Interviewer: What surface does this minibinder cover?

Designer: A mostly helical face of a bacterial HPt domain-containing protein, with exposed leucines, a methionine and a tyrosine, bordered by charged residues and a short loop. All structures and binding changes here come from a model's assessment of each variant, so nothing is measured.

Interviewer: The target sequence is MSDTLSVLDQNLAIQVVSGNKKLADDLLVMLIKELPEYTQDIQEELQNNNREELRKIIHKLHGGLRYVGAPALMDIVSRTDIELFELSDEQLKLNITRIYQEIDRLIKEEKYSKTQS

Our first template, the starting binder, is SEEERSLRRLLDQVRSGYERGQDSHLRRQKAILRARRDDVRRLARRDPEFREILEFVDEILAR

Modelled complex:
């Protein structure tokens, strides 16, 4: 993954919600609370080799990311959503591993930002 | 103004997502619309397009 993409981009977060910082913060918190369930659902469908259900989960996560400033997670999720049925099994597992990594990074970054404000 | 255009783009994005995604992101969409309703209502006093948008906002918030 490119080192030029940030985990959390607060300016982008505010921009996507038309300048409303409080709304941007609230939407990030809402997404963060959903991420553990996304991780669990993704792992389950990957283990079951169910690409149709996996696509639905990834596509839903992609939609939720449109309202927050998480460019690193958005990049890998959007690519995976678009390419889901074209990826080899090995490439899909690599993409999913990256999604887990970026989810973890985002959760940690948001938690850190709350303790430093 | 740029602020009005930015708000219009956000609301169009929410409407498009609602129409395509059914209820998959309804809680998120409601949070956005709730936070922006006062701005929309203020603009609707002078702008028929925002009056139409306010009707959409209130429709979704009632769900």
């Amino acid at each position: 993954m490119s080192d030029t993409l940030s985990v959390l981009d607060q300016n982008l977060a505010i921009q996507v919600v038309s300048g409303n910082k409080k709304l941007a913060d609230d939407l990030l918190v809402m997404l963060i609370k959903e991420l553990p369930e996304y991780t669990q659902d993704i792992q389950e469908e990957l283990q079951n080799n169910n690409r149709e259900e996996l696509r639905k989960i990834i596509h839903k996560l992609h939609g939720g990311l449109r309202y927050v400033g998480a460019p690193a997670l958005m990049d890998i999720v959007s690519r995976t959503d678009i390419e889901l049925f074209e990826l080899s099994d090995e490439q899909l597992k690599l993409n999913i591993t990256r999604i887990y990594q970026e989810i973890d990074r985002l959760i940690k970054e948001e938690k850190y930002s709350k303790t430093q404000s | 103004s740029e602020e009005e255009r930015s708000l219009r783009r956000l609301l169009d994005q929410v409407r498009s997502g609602y129409e395509r995604g059914q209820d998959s992101h309804l809680r998120r969409q409601k949070a956005i619309l709730r936070a922006r309703r006062d701005d929309v209502r203020r603009l609707a006093r002078r702008d028929p397009e925002f009056r139409e948008i306010l009707e959409f906002v209130d429709e979704i918030l009632a769900r």

Take binder replacements His25Tyr, Arg28Tyr and Ala31Val. Is that mutant predicted to bind worse than the template?

Designer: On the target, His25 hydrogen-bonds to the Lys60 backbone, Arg28 lies against Met30, Gly64 and Tyr67 and pairs with Glu34, and Ala31 grazes Leu23, Leu27 and Met30. Yes, it is predicted to be worse. Tyr28 and Val31 gain hydrophobic contacts, but apparently too little to offset the lost salt bridge and Lys60 bond.

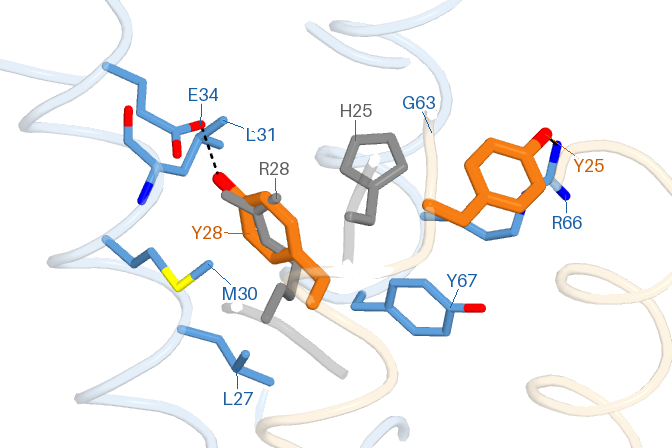
Arg28Tyr and His25Tyr near target Met30, Glu34 and Tyr67, with old side chains gray, new ones orange and target residues blue. Each close-up shows one of several predicted models, with close polar atoms joined by dashes; a bond that most other predictions lack is treated as absent in the text.

Interviewer: Explain whether Val14Thr, Arg28Ile and Arg36Gln gain or lose affinity.

Designer: Val14 and Arg28 touch target Tyr67, and Arg36 hydrogen-bonds to the target loop at Val17 and Ser18. The mutant loses predicted affinity. Thr14 and Gln36 make only glancing contact, while Ile28 keeps target Met30 and Tyr67 but cannot form a salt bridge. The losses probably add up.

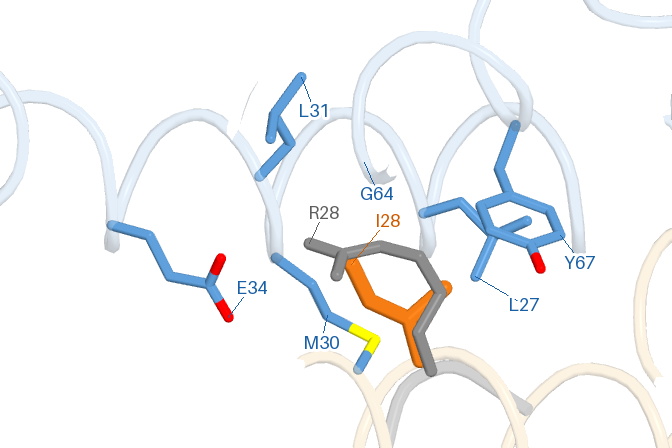
Arg28Ile beside target Met30, Glu34 and Tyr67.

Interviewer: Do Ser24Lys, Arg28Pro and Ala35Gly favour binding?

Designer: Ser24 brushes target Lys60, Arg28 pairs with Glu34, and Ala35 rests on Leu23. They strongly disfavour it in the model, which finds no reliable pose. Proline and glycine may destabilise the binder's second helix.

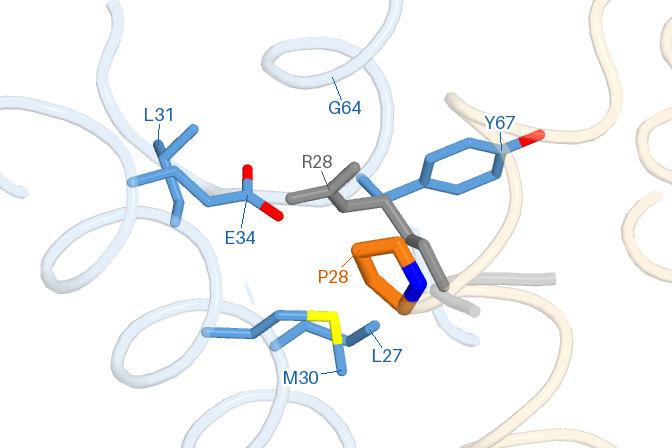
Arg28Pro, laid onto the template pose, near target Met30 and Glu34.

Interviewer: After Ser6Lys, His25Thr and Arg28Ala, is binding more or less avid?

Designer: The old residues bond to target Ser18, Lys60 and Glu34, respectively. Much less avid, the model suggests, and placement is uncertain. Alanine probably leaves the hydrophobic patch under binder position 28 uncovered.

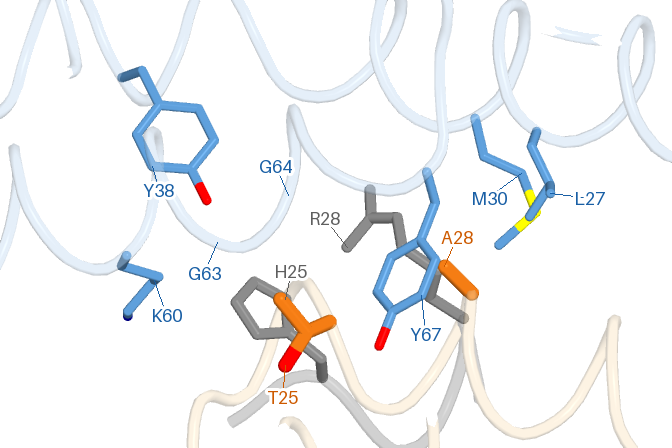
Arg28Ala and His25Thr near target Met30, Lys60 and Tyr67.

Interviewer: Is the Leu7Gln, Ile32Met, Ala35Asp mutant worse?

Designer: Leu7 has a backbone hydrogen bond with target Ser18, Ile32 sits among Leu23, Leu27 and Tyr67, and Ala35 meets Leu23. Yes, it is predicted to be far worse, with no dependable docking. Putting a charge against leucine is one plausible cost.

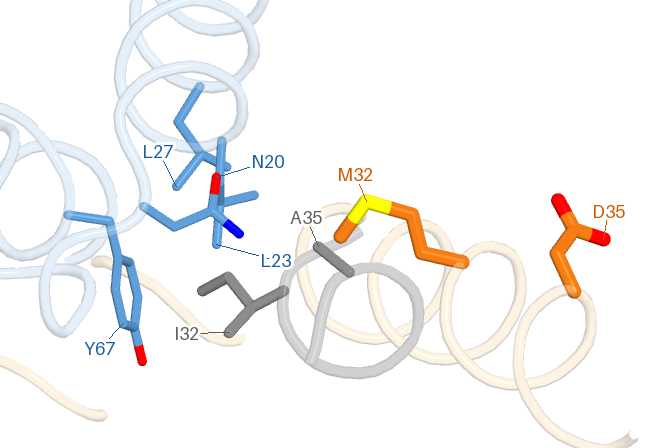
Ile32Met and Ala35Asp, laid onto the template pose, near target Leu23 and Leu27.

Interviewer: Do Ser6Tyr, Arg27Asp and Arg28Asp gain or lose affinity?

Designer: Ser6 bonds to target Ser18, and both arginines touch Met30 and pair with Glu34. Predicted affinity falls sharply, and no clear pose emerges. Two aspartates would likely repel that glutamate and cover the methionine poorly.

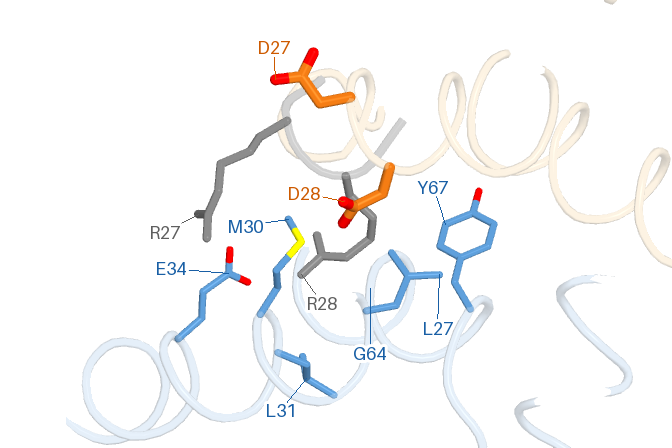
Arg28Asp and Arg27Asp near target Met30 and Glu34.

Interviewer: Do Leu10Ile, Ala35Val and Arg36Asn favour binding or disfavour it?

Designer: Leu10 and Arg36 engage target Val17 and Ser18, and Ala35 touches Leu23. They heavily disfavour predicted binding, leaving the arrangement unresolved. Asparagine may be too short to reach the loop, and the two beta-branched residues suit helices less well.

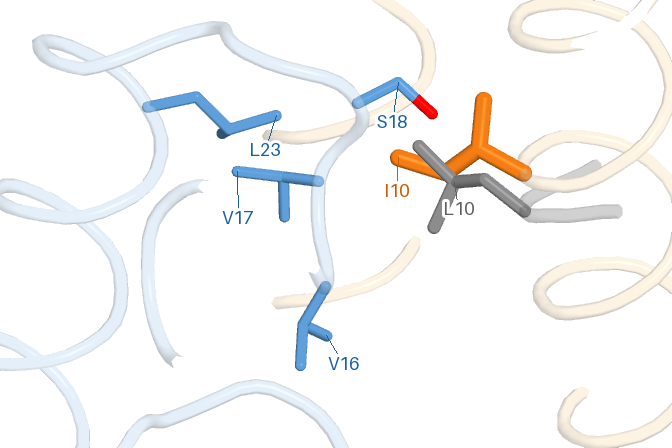
Leu10Ile beside target Val17 and Ser18.

Interviewer: With Leu7Pro, Gln13Lys and Arg27Leu, does it bind more or less avidly?

Designer: Leu7 meets target Ser18, Gln13 leans on Tyr67, and Arg27 pairs with Glu34. Far less avidly, by prediction, with no trustworthy pose. Proline could kink the binder's first helix, and lysine brings positive charge near target Arg66.

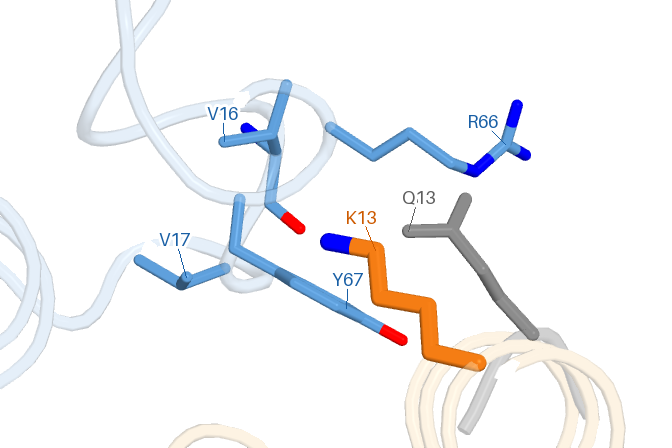
Gln13Lys, laid onto the template pose, near target Arg66 and Tyr67.

Interviewer: Is the Leu7Thr, Ala31Tyr, Ile32Leu mutant worse than the template?

Designer: Leu7 adjoins target Ser18, Ala31 skims Leu23, Leu27 and Met30, and Ile32 fits against both leucines and Tyr67. Yes, much worse in the prediction, which cannot place it reliably. Tyrosine may crowd the patch, and leucine may not reproduce isoleucine's fit.

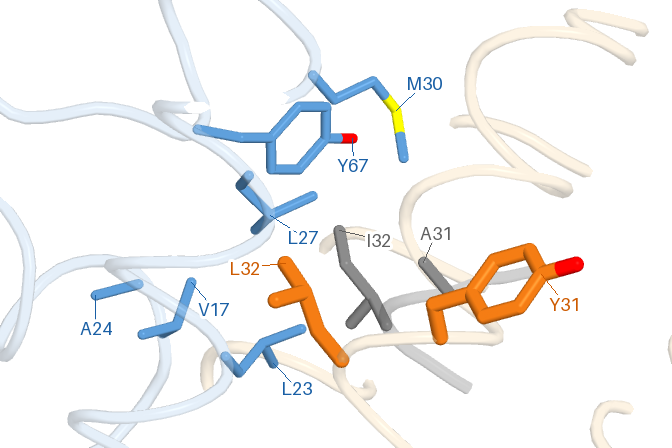
Ile32Leu and Ala31Tyr, laid onto the template pose, near target Leu23, Leu27 and Met30.

Interviewer: Explain whether Gln13Leu, Arg20Glu and Arg36Phe gain or lose affinity.

Designer: Gln13 touches target Tyr67, Arg20 has no lasting partner, and Arg36 hydrogen-bonds to Val17 and Ser18. The mutant gains a great deal of predicted affinity and becomes the template. Leu13 lies against target Arg66 and Tyr67, Glu20 bonds to His59 and forms a salt bridge with Arg66, and Phe36 covers Val17, Ser18 and Asn20. Better charge matching and more nonpolar burial probably help, though no single replacement can take the credit.

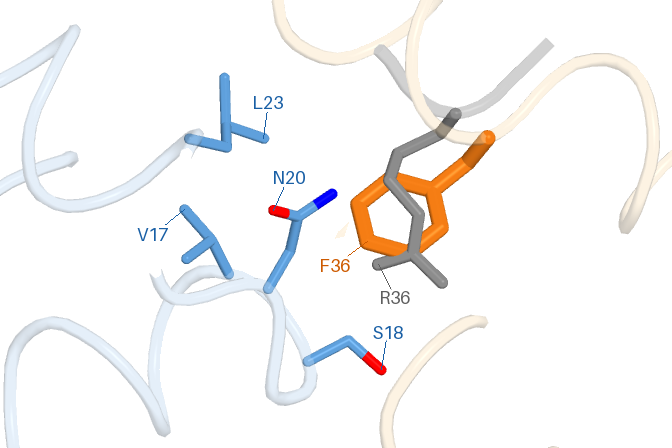
Arg36Phe beside target Val17, Ser18, Asn20 and Leu23.

Interviewer: On that template, do Ser6Asn, Leu7Tyr and Leu10Lys favour binding?

Designer: Ser6 bonds to target Ser18, Leu7 hardly reaches it, and Leu10 rests on Val17. They strongly disfavour it in the model, and the pose is unreliable. Lysine is probably a poor partner for that valine.

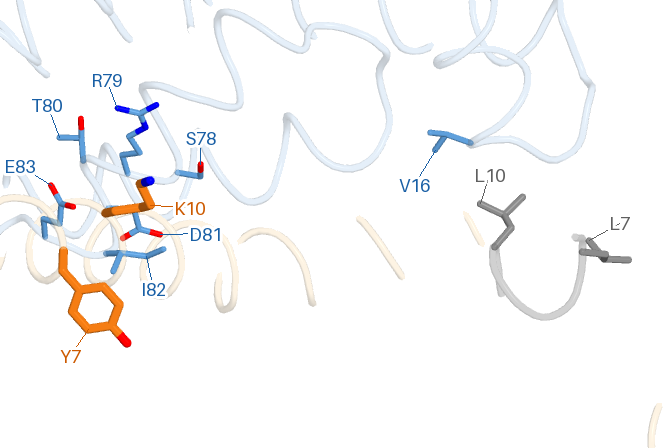
Leu7Tyr and Leu10Lys, laid onto the template pose, with target Val16 and the stretch from Ser78 to Glu83.

Interviewer: After Leu10Ala, Gln29Met and Phe36Gln, is binding more or less avid?

Designer: Leu10 and Phe36 both cover target Val17, while Gln29 hydrogen-bonds to Tyr67. Much less avid, the prediction says. All three new residues only skim the target, despite added bonds to target Arg66 elsewhere. The loop seems to need bulkier cover, and methionine cannot keep the tyrosine bond.

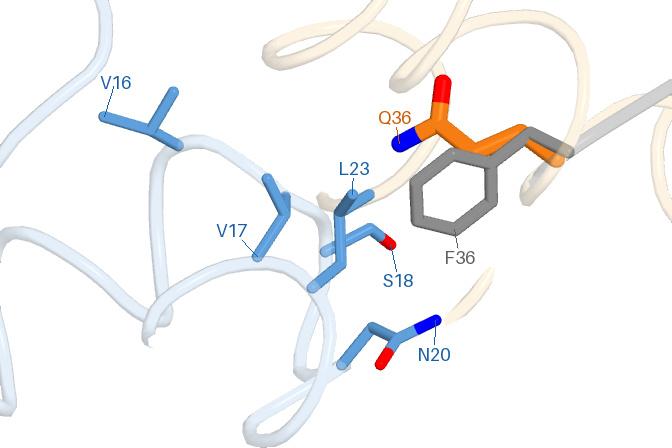
Phe36Gln beside target Val16, Val17 and Ser18.

Interviewer: Is the Gly17Gln, Ser24Asp, Arg28Met mutant worse?

Designer: Gly17 scarcely touches target Arg66 and Tyr67, Ser24 rests on Lys60, and Arg28 contacts Met30, Tyr67 and Glu34. No, it is predicted to be better, and becomes the template. Gln17 fills space against target Arg66 and Tyr67, Asp24 puts negative charge by Lys60, and Met28 spans Leu27, Met30 and Tyr67. Together these seem to outweigh losing the salt bridges to target Glu34 and Arg66. Unbranched, flexible methionine may follow this surface better than tyrosine or isoleucine.

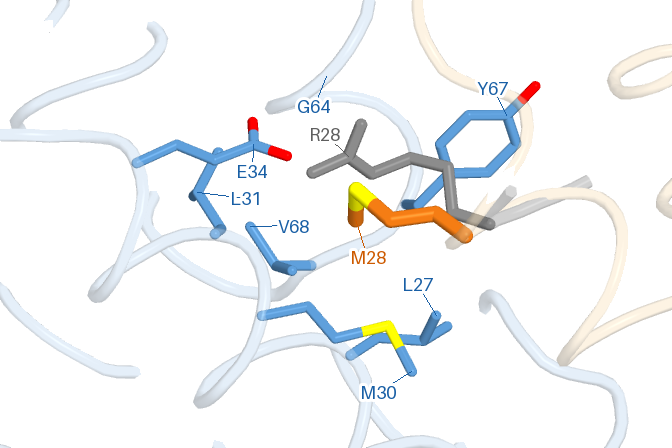
Arg28Met near target Leu27, Met30, Glu34 and Tyr67.

Interviewer: From there, do Ser6Ala, Leu13Met and Ile32Gln gain or lose affinity?

Designer: Ser6 bonds to target Ser18, Leu13 meets Arg66 and Tyr67, and Ile32 contacts Leu23, Leu27 and Tyr67. They lose much predicted affinity, and docking becomes doubtful. Alanine removes a hydroxyl, and glutamine presumably brings a polar group into the hydrophobic centre.

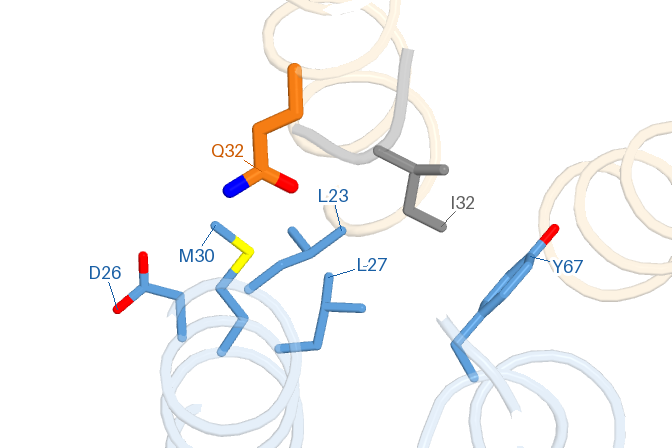
Ile32Gln, laid onto the template pose, near target Leu23, Leu27 and Tyr67.

Interviewer: Do Val14Asn, Gln17Leu and Glu20Ala favour binding or disfavour it?

Designer: Val14 and Gln17 lie on target Tyr67, Gln17 also on Arg66, and Glu20 bonds to His59. They disfavour predicted binding. Asn14 gains a bond to target Tyr67 and Leu17 adds Gly63, but Ala20 has no steady contact. Losing the acid near this basic edge may be the cost.

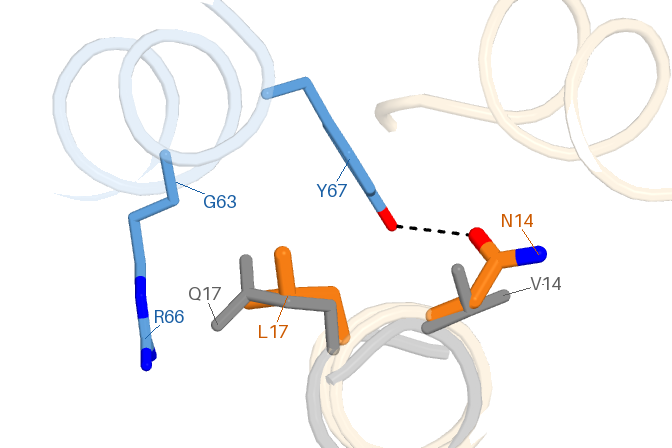
Gln17Leu and Val14Asn near target Gly63, Arg66 and Tyr67.

Interviewer: With Val14Trp, Glu20Ser and Asp24Trp, does it bind more or less avidly?

Designer: The old residues meet target Tyr67, His59 and Lys60, respectively. Far less avidly, according to the model. Trp24 reaches target Lys60 and Tyr67, but Trp14 hardly touches, Ser20 finds no partner, and binder His25 loses its bond to target Gly64. The bulky rings may shift the helices, and both acids are gone.

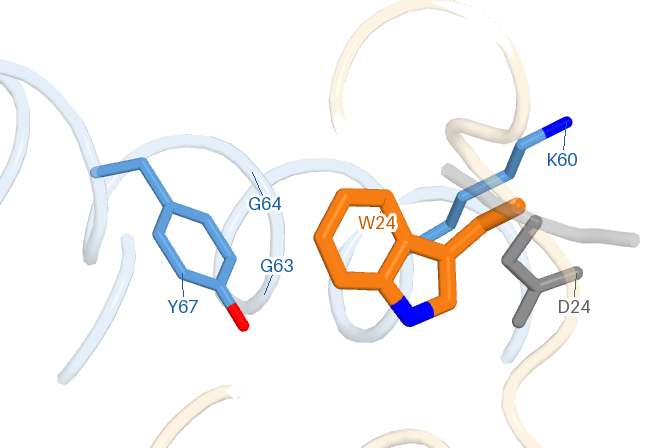
Asp24Trp near target Lys60, Gly63, Gly64 and Tyr67.

Interviewer: Is the His25Asn, Gln29His, Ile60Val mutant worse?

Designer: His25 bonds to the backbone of target Lys60 and Gly64, Gln29 bonds to Tyr67, and binder Ile60 has no steady target contact. No, it is predicted to be about equivalent, so the template stays. Asn25 keeps the Lys60 bond, His29 keeps the Tyr67 bond, and Val60 remains uninvolved. Preserving those two bonds may be enough.

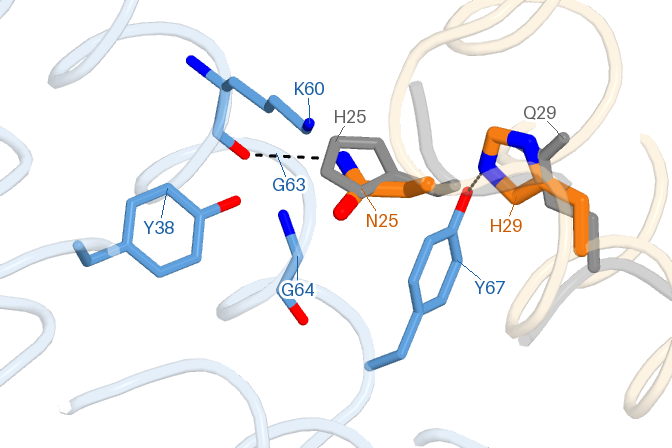
His25Asn and Gln29His near target Lys60, Gly64 and Tyr67.

Interviewer: Explain whether Met28Val, Gln29Lys and Ala31Ser gain or lose affinity.

Designer: Met28 spans target Leu27, Met30 and Tyr67, Gln29 bonds to Tyr67, and Ala31 touches Met30. The mutant loses a lot of predicted affinity. Val28 reaches only the tyrosine, Lys29 has no stable contact, and Ser31 makes only faint ones, probably leaving the hydrophobic patch underfilled.

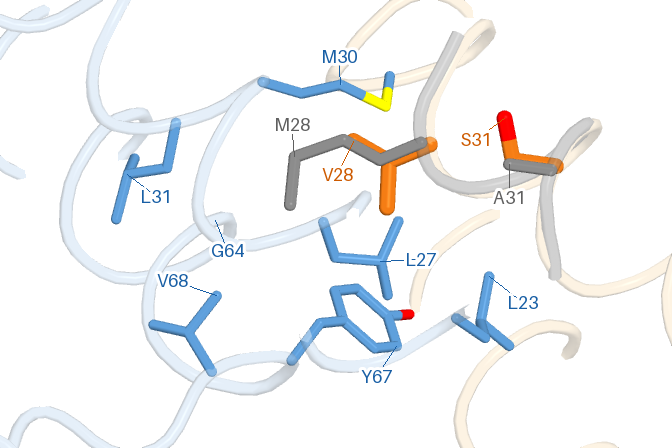
Met28Val and Ala31Ser near target Leu27, Met30 and Tyr67.

Interviewer: Do Leu13Pro, Met28Gly and Ile32Ala favour binding?

Designer: All three old residues contact target Tyr67, and Met28 and Ile32 also cover Leu27. They strongly disfavour predicted binding, with no credible pose. The replacements strip nonpolar bulk and probably weaken both helices.

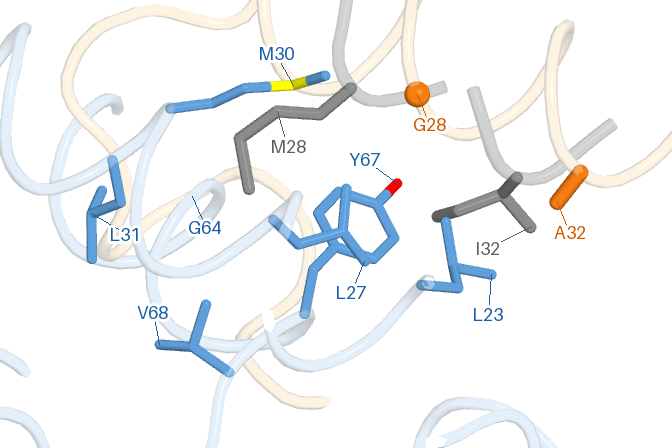
Met28Gly and Ile32Ala, laid onto the template pose, near target Leu23, Leu27 and Tyr67.

Interviewer: Which design is best overall?

Designer: The template carrying Gln13Leu, Gly17Gln, Arg20Glu, Ser24Asp, Arg28Met and Arg36Phe. It is predicted to bind far better than the start, with a confidently modelled interface.

Its sequence is SEEERSLRRLLDLVRSQYEEGQDDHLRMQKAILRAFRDDVRRLARRDPEFREILEFVDEILAR

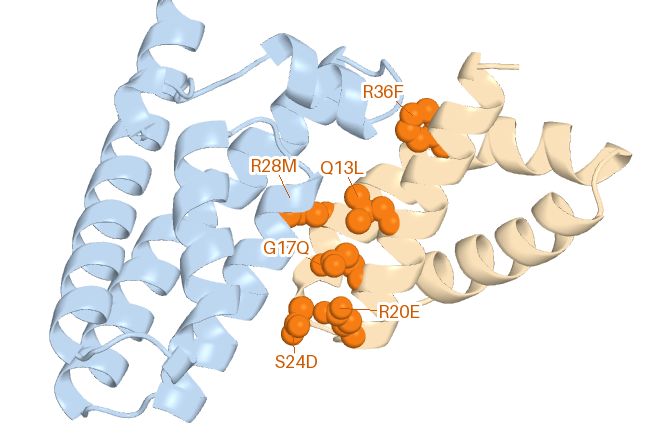
The final complex, with target pale blue, binder pale orange and side chains that differ from the start as orange spheres.

Interviewer: What does this target want from a binder?

Designer: The replacements came in threes, so individual preferences are inferences. The predictions favour surrounding target Tyr67 with binder Leu13, Val14, Gln17, Met28 and Ile32, plus a hydrogen-bonding glutamine or histidine at 29. Met28 and Ile32 also cover the target's Leu23, Leu27 and Met30 patch, flanked by small alanines at binder 31 and 35. At the target's Val17 and Ser18 loop, they favour large hydrophobic Leu10 and Phe36, with Ser6 offering a hydroxyl. Along target His59 and Lys60, they favour acids at binder 20 and 24, and histidine or asparagine at 25 to bond to the backbone.

They disfavour proline or new glycine in the contacting helices, short side chains at binder 28, short polar ones at 36, and extra bulk at 14 or 31. Every mutant that replaces Ile32 is predicted to bind far worse, even with leucine or methionine, so shape appears to matter there as well as hydrophobicity.